Interviewer: The starting design is a nanobody with this sequence: QVQLQESGGGLVQPGGSLRLSCAASGSIFPFDIMGWYRQDPGKGRELVALILIGGATKYAGSVKGRFTISRDNAKNTVYLEMSSLKPEDTAVYYCNALLLEEYKGWELFWGQGTQVTVSS

Its target is a bacterial acyl carrier protein associated with serine palmitoyltransferase: MNEYQTILEALTEILQPYVPEGQAVNKDTDLVADLGLDSLKVMKILESAEDRFDISIPLNVLPDVRTVNDFVLQIKNLDGSG

Here is the predicted structure of the unmutated complex.
Amino acid sequence: MNEYQTILEALTEILQPYVPEGQAVNKDTDLVADLGLDSLKVMKILESAEDRFDISIPLNVLPDVRTVNDFVLQIKNLDGSG
Amino acid sequence: QVQLQESGGGLVQPGGSLRLSCAASGSIFPFDIMGWYRQDPGKGRELVALILIGGATKYAGSVKGRFTISRDNAKNTVYLEMSSLKPEDTAVYYCNALLLEEYKGWELFWGQGTQVTVSS
């Protein structure tokens, strides 16, 4: 099962409205340094991810989330923590 | 060094009101996000309310209409006004704050907690 890739693709779609024109998004993209996300944008992205994956994302994950890859891994952990 | 200190907890009867405060020291900049979580014994912390530096708020469904979060950026303080309190609101309430730093990313701070008990 390629759960990682499924999450990565969905998260990339969620991120698209916040990506500067002409900039690519991949697993190594830095959410702050490359995309310039502020607290409002981050909260909107978290809300979209919660809805898309039907999970609850506590804010205490944020210190561990720098790149898209980090975010995918946090979502995977929260979704699969059964 | 950032420290968060809650106050305003206590014992109150059902239907009553309390106002929680949380003052931060050790930071010269306003936090990007401040909020309140609560914890029942044996459970994880659950979100009660958040407020962003620009004033946008988010509430747990169970407290909408009864609780109001606000912040005073000049004092680095967040408030939770709780009204129409119910026994199920009984919990330890924790203040938190997040700071986004360009080079460090997100930094999360927690207070020590204040007990709110709603009982006759």

How does the nanobody sit?

Designer: With each chain numbered sequentially, its I33 in CDR1 rests against target S39 and L59. In CDR2, L50 meets target M43 and L59, L52 covers S39, L40 and M43, and K58 forms a salt bridge with E50. In CDR3, L98 contacts target L59 and L62, L100 meets V32, W106 spans S39, V42, L62 and P63, and L108 lies against N60 and P63. These structures and all effects on binding are computed estimates, untested by experiment.

Interviewer: Call the best design so far the parent sequence. In the binder, I53Q+K58N+L98M+L100D replaces I53, which grazes target S39, along with the partners of E50, L59, L62 and V32. Does it favour binding?

Designer: It strongly disfavours predicted binding, and the mutant has no reliable pose. Losing a salt bridge and hydrophobic contact together may be too costly, but no single edit can be blamed.

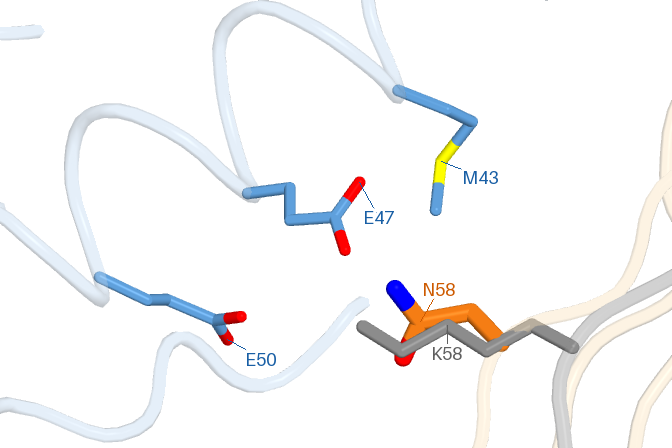
Binder edit K58N is shown with the old side chain gray, the new one orange, and target M43, E47 and E50 blue. Here and below, any dashes link polar atoms that lie close in one sampled model; the text counts only contacts that most of the models share.

Interviewer: L98F alone changes the leucine against target L59 and L62. Which binds more tightly, mutant or parent?

Designer: The mutant is predicted to, so L98F is carried forward. F98 meets the same two leucines, and its larger ring probably fills that hydrophobic space better. The gain comes even though binder K58 loses its salt bridge to target E50.

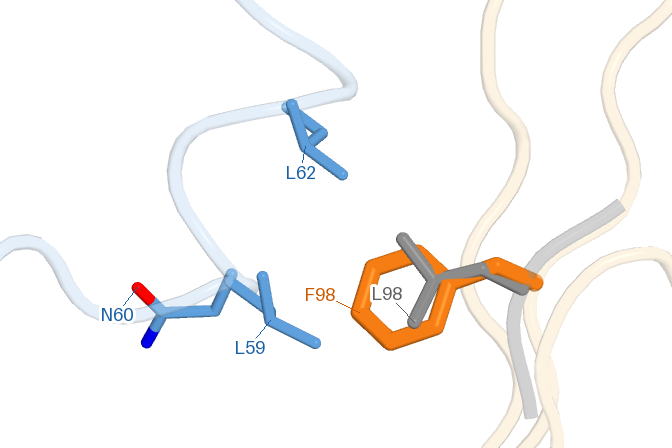
L98F is shown beside target L59, N60 and L62.

Interviewer: Binder L108 now rests on target N60. Would L108Q outcompete the parent sequence?

Designer: Yes, it is expected to, and the edit stays. Q108 still lies against N60. A polar amide may suit that polar neighbour better than leucine does, although no new hydrogen bond appears.

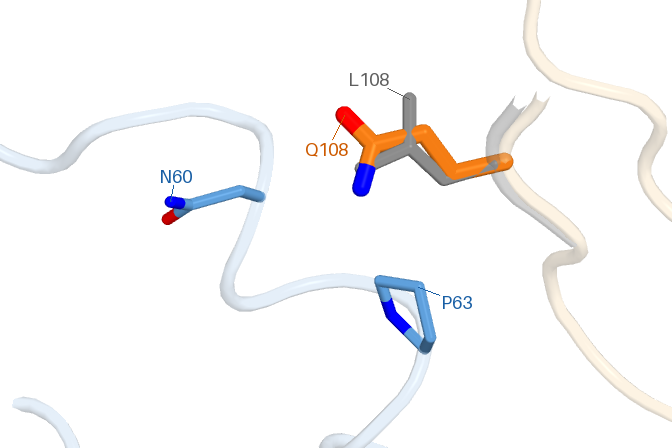
L108Q is shown with target N60 and P63.

Interviewer: Binder D32 has a backbone hydrogen bond with target S39. Does D32H favour or disfavour binding?

Designer: It disfavours binding in the model. H32 only brushes S39, and neighbouring binder I33 loses its contact with that serine. The ring may disturb how this part of CDR1 sits.

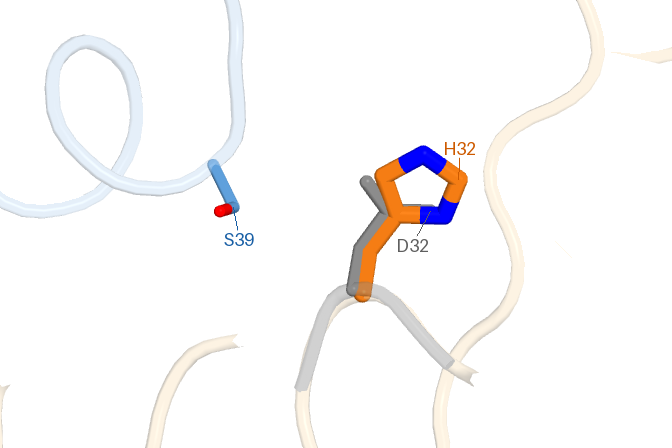
D32H is shown near target S39.

Interviewer: I33L changes the residue lying against target S39 and L59. Which version holds the target more tightly?

Designer: The parent sequence, by a wide predicted margin. L33 contacts target M43 instead, and binder L52 loses S39 while binder D32 settles against it. Since leucine and isoleucine are the same size, the position of the branch probably matters.

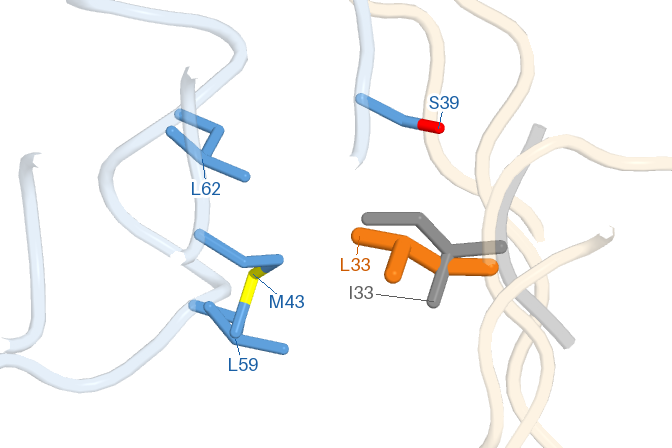
I33L is shown among target S39, M43, L59 and L62.

Interviewer: Binder A56 just grazes target L40. Would A56P win out over the parent sequence?

Designer: Plausibly not; they are modelled as evenly matched, so the parent stays. Proline makes the same marginal contact, which suggests that little depends on this swap.

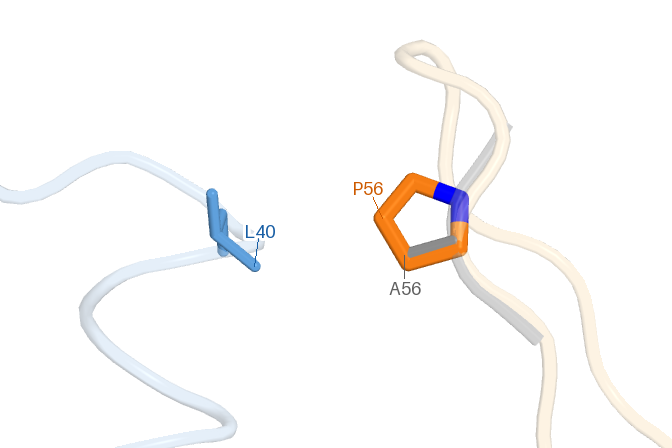
A56P is shown next to target L40.

Interviewer: F98G replaces the ring against target L59 and L62. What does that do to binding?

Designer: It is predicted to disfavour binding heavily. No dependable pose emerges. Glycine has no side chain to cover those leucines, which fits the idea that this space needs filling.

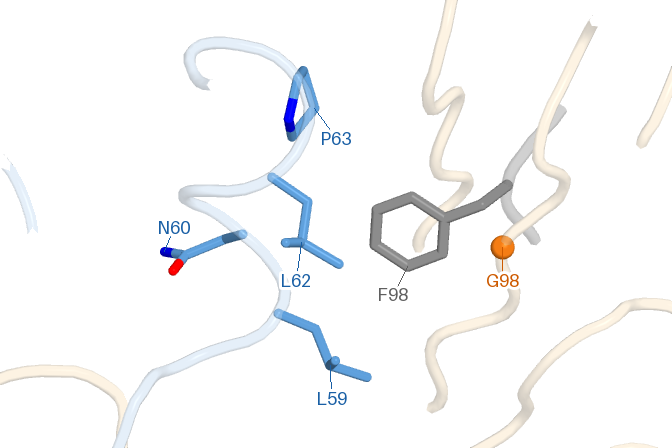
F98G is shown with target L59, N60, L62 and P63.

Interviewer: Consider L52I+K58R+F98I+E102I. Binder L52 covers target S39, L40 and M43, K58 skims M43 and E50, F98 meets L59 and L62, and E102 meets V32. Which binds more tightly?

Designer: The parent sequence is predicted to, by far. The mutant cannot be placed with confidence. Branching near the backbone might fit poorly at 52 or 98, but the edits' effects cannot be separated.

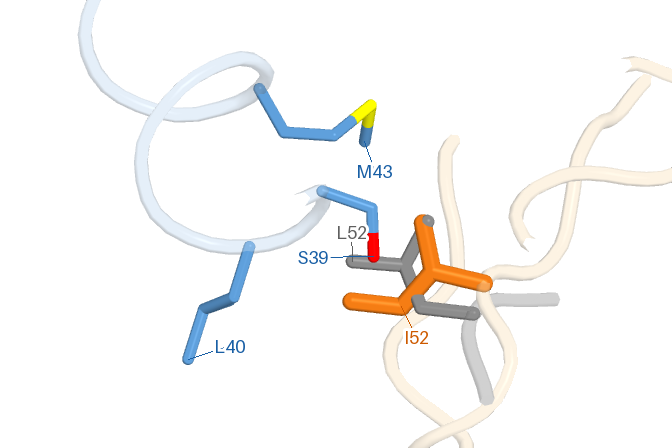
L52I is shown beside target S39, L40 and M43.

Interviewer: In P30I+G54S+A56P+E107T, binder A56 grazes target L40, and the other old residues have no lasting contact. Would this mutant outcompete the parent sequence?

Designer: Yes, according to the prediction, and all four edits are carried forward. S54 and P56 lightly touch target L40, I30 and T107 make no lasting contact, and binder L100 gains target D38. A subtle loop adjustment is possible, but the contacts do not clearly explain the gain. A56P alone is neutral, and no one edit earns the credit.

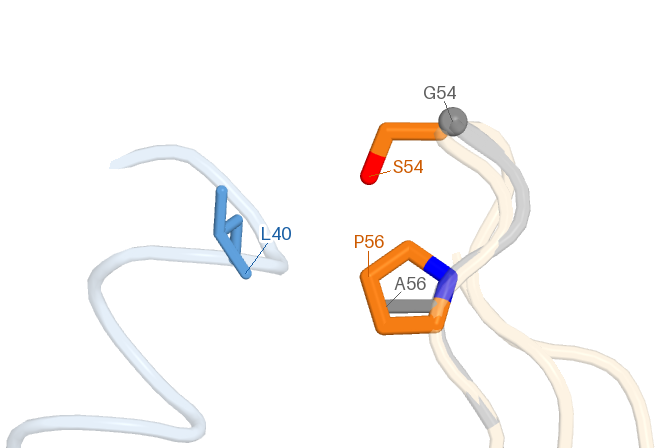
A56P and G54S are shown near target L40.

Interviewer: Take D32N+L100F+E102S+Y103D. Binder D32 now brushes target S39, L100 meets V32 and D38, E102 meets V32 and A33, and Y103 has a backbone hydrogen bond with R66. Is binding favoured?

Designer: Modelled binding is strongly disfavoured, with no trustworthy pose. Changing three contacting CDR3 residues together may unseat the loop, though the cause is unresolved.

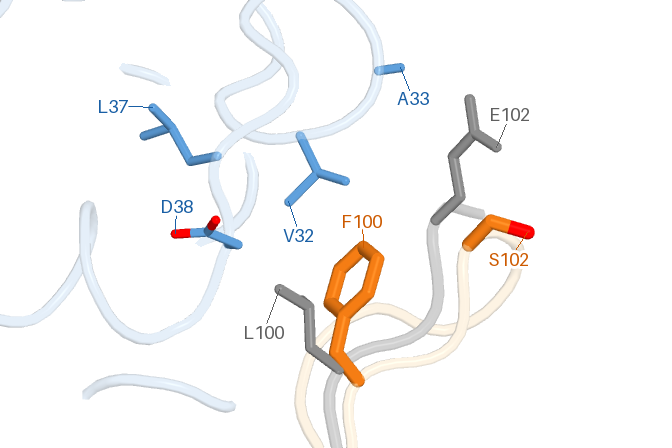
L100F and E102S are shown with target V32, A33, L37 and D38.

Interviewer: L52Y+L100G+Y103M+W106F alters binder L52 on target S39, L40 and M43, L100 on V32 and D38, Y103 at R66, and W106 on S39, V42 and L62. How do mutant and parent compare?

Designer: The parent sequence is expected to bind much more tightly. The mutant finds no convincing placement. Shrinking 100 and 106 could leave gaps while tyrosine crowds 52, but none of these is isolated.

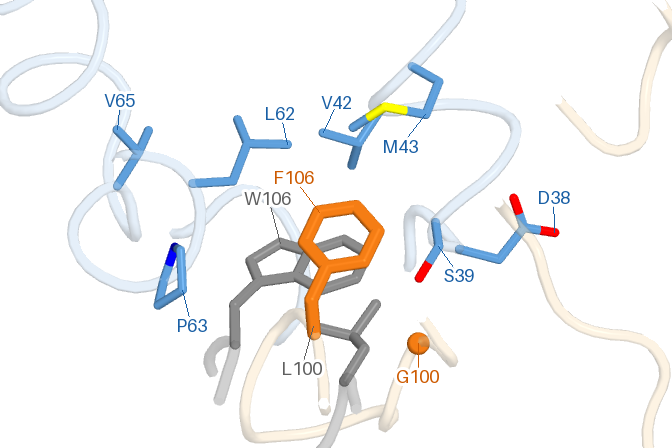
W106F and L100G are shown with target residues including D38, S39, V42 and L62.

Interviewer: Binder G105 scarcely reaches target R66. Would G105N beat the parent sequence to the target?

Designer: No, it is predicted to lose. N105 hydrogen bonds to the backbone of target P63 and V65 and leans on R66. However, binder L100 loses D38, and Y103 loses its bond to R66. The new bonds may come at the cost of a loop shape that glycine permits.

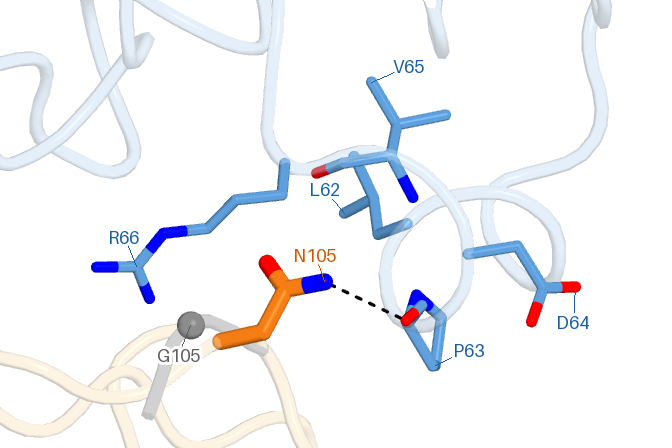
G105N is shown alongside target P63, V65 and R66.

Interviewer: Binder I28 has no persistent target contact. Does I28D favour or disfavour binding?

Designer: It does neither in the model, and is not kept. D28 makes no persistent contact either, which is probably why the added charge is tolerated.

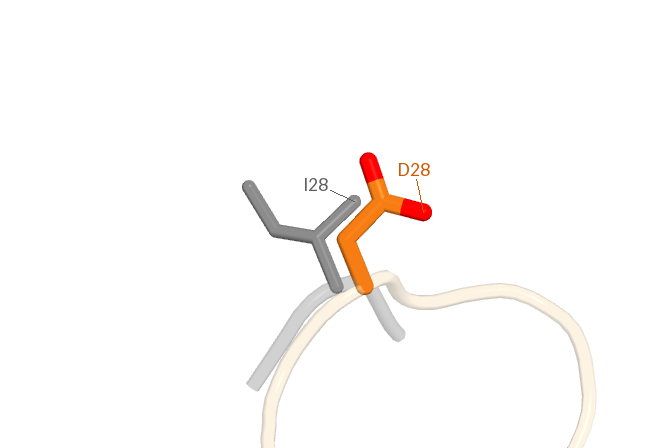
I28D is shown with no target residue close enough to draw.

Interviewer: I33F puts a ring where isoleucine meets target S39 and L59. Which is the tighter binder?

Designer: The parent sequence, with a large predicted lead. F33 keeps both contacts and adds target M43 and L62. Binder D32 gains S39, F98 gains N60, and E102 gains a backbone hydrogen bond with R66, so the amount of contact does not explain the result. As with I33L, binder L52 loses S39, hinting that isoleucine's shape lets its neighbours sit well.

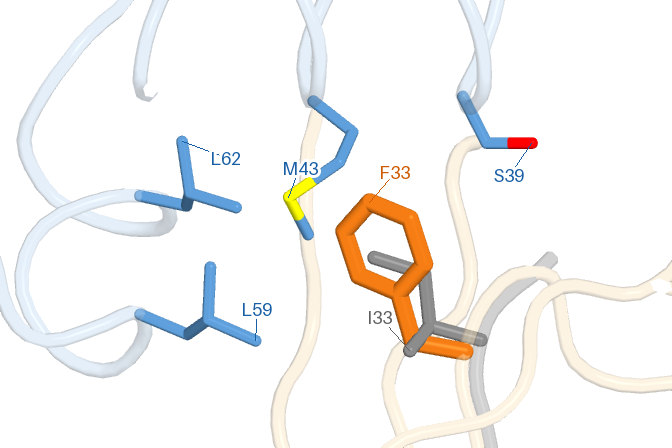
I33F is shown among target S39, M43, L59 and L62.

Interviewer: For F29E+F98L+E102P+Y103R, binder F29 has no stable contact, F98 meets target L59 and L62, E102 meets V32 and A33, and Y103 bonds with R66. Would the mutant outcompete its parent?

Designer: No, it is expected to lose badly. L98 contacts L59 and P63 but not L62, P102 only skims V32, E29 stays unengaged, and R103 keeps the backbone bond. Binder K58 regains its E50 salt bridge and W110 meets target N60, without rescuing the mutant. Undoing L98F probably contributes, though the other edits may too.

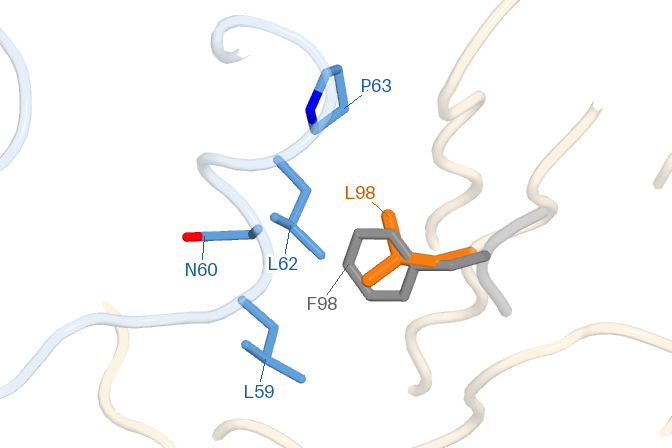
F98L is shown with target L59, N60, L62 and P63.

Interviewer: And Y103R alone, where the tyrosine has that backbone hydrogen bond with target R66? Does it help or hinder binding?

Designer: Neither, by prediction, so the parent sequence stands. R103 keeps the bond, and binder E102 adds another backbone bond with R66. Such bonding plausibly depends little on the side chain.

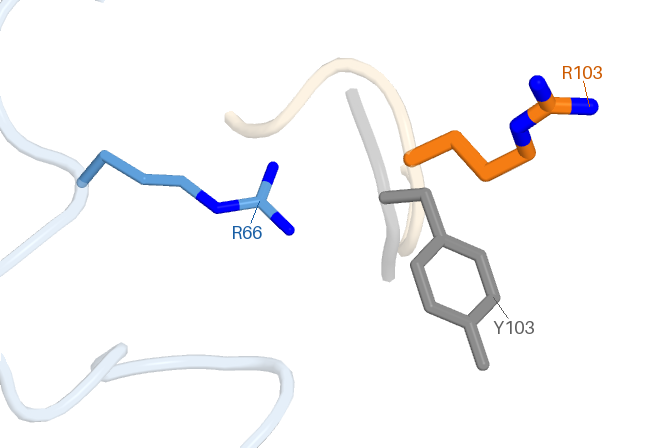
Y103R is shown beside target R66.

Interviewer: Which design comes out best overall?

Designer: The one carrying P30I+G54S+A56P+L98F+E107T+L108Q, which is predicted to bind far better than the start: QVQLQESGGGLVQPGGSLRLSCAASGSIFIFDIMGWYRQDPGKGRELVALILISGPTKYAGSVKGRFTISRDNAKNTVYLEMSSLKPEDTAVYYCNAFLLEEYKGWTQFWGQGTQVTVSS

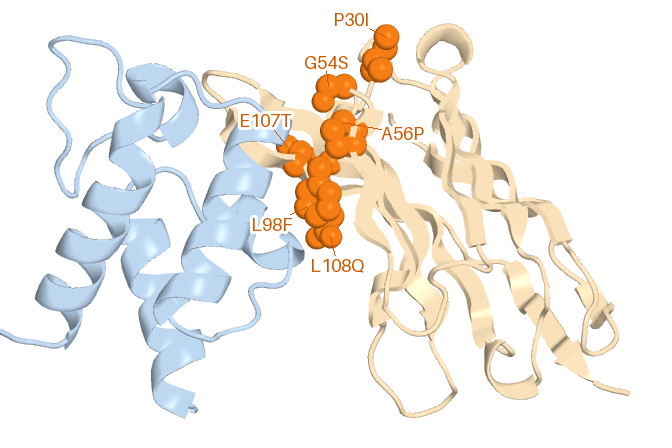
The whole final complex is shown with the target pale blue, the binder pale orange, and side chains that differ from the start as orange spheres.

Interviewer: What does this target want from a binder?

Designer: The predictions favour closely fitted hydrophobic side chains against its helices. That means phenylalanine at binder 98 over target L59 and L62, and isoleucine at 33 against S39 and L59. Binder L50, L52 and W106 complete that surface around target L40, V42 and M43, although none is varied alone.

At the edges, they favour polar Q108 beside target N60, binder L100 and E102 against target V32, and a backbone hydrogen bond with target R66 from position 103, where tyrosine or arginine serves. They also favour keeping binder D32 and G105, while the salt bridge to target E50 appears dispensable. They argue against shrinking 98, reshaping or enlarging 33, replacing several contacting residues at once, and adding hydrogen bonds that displace existing CDR3 contacts.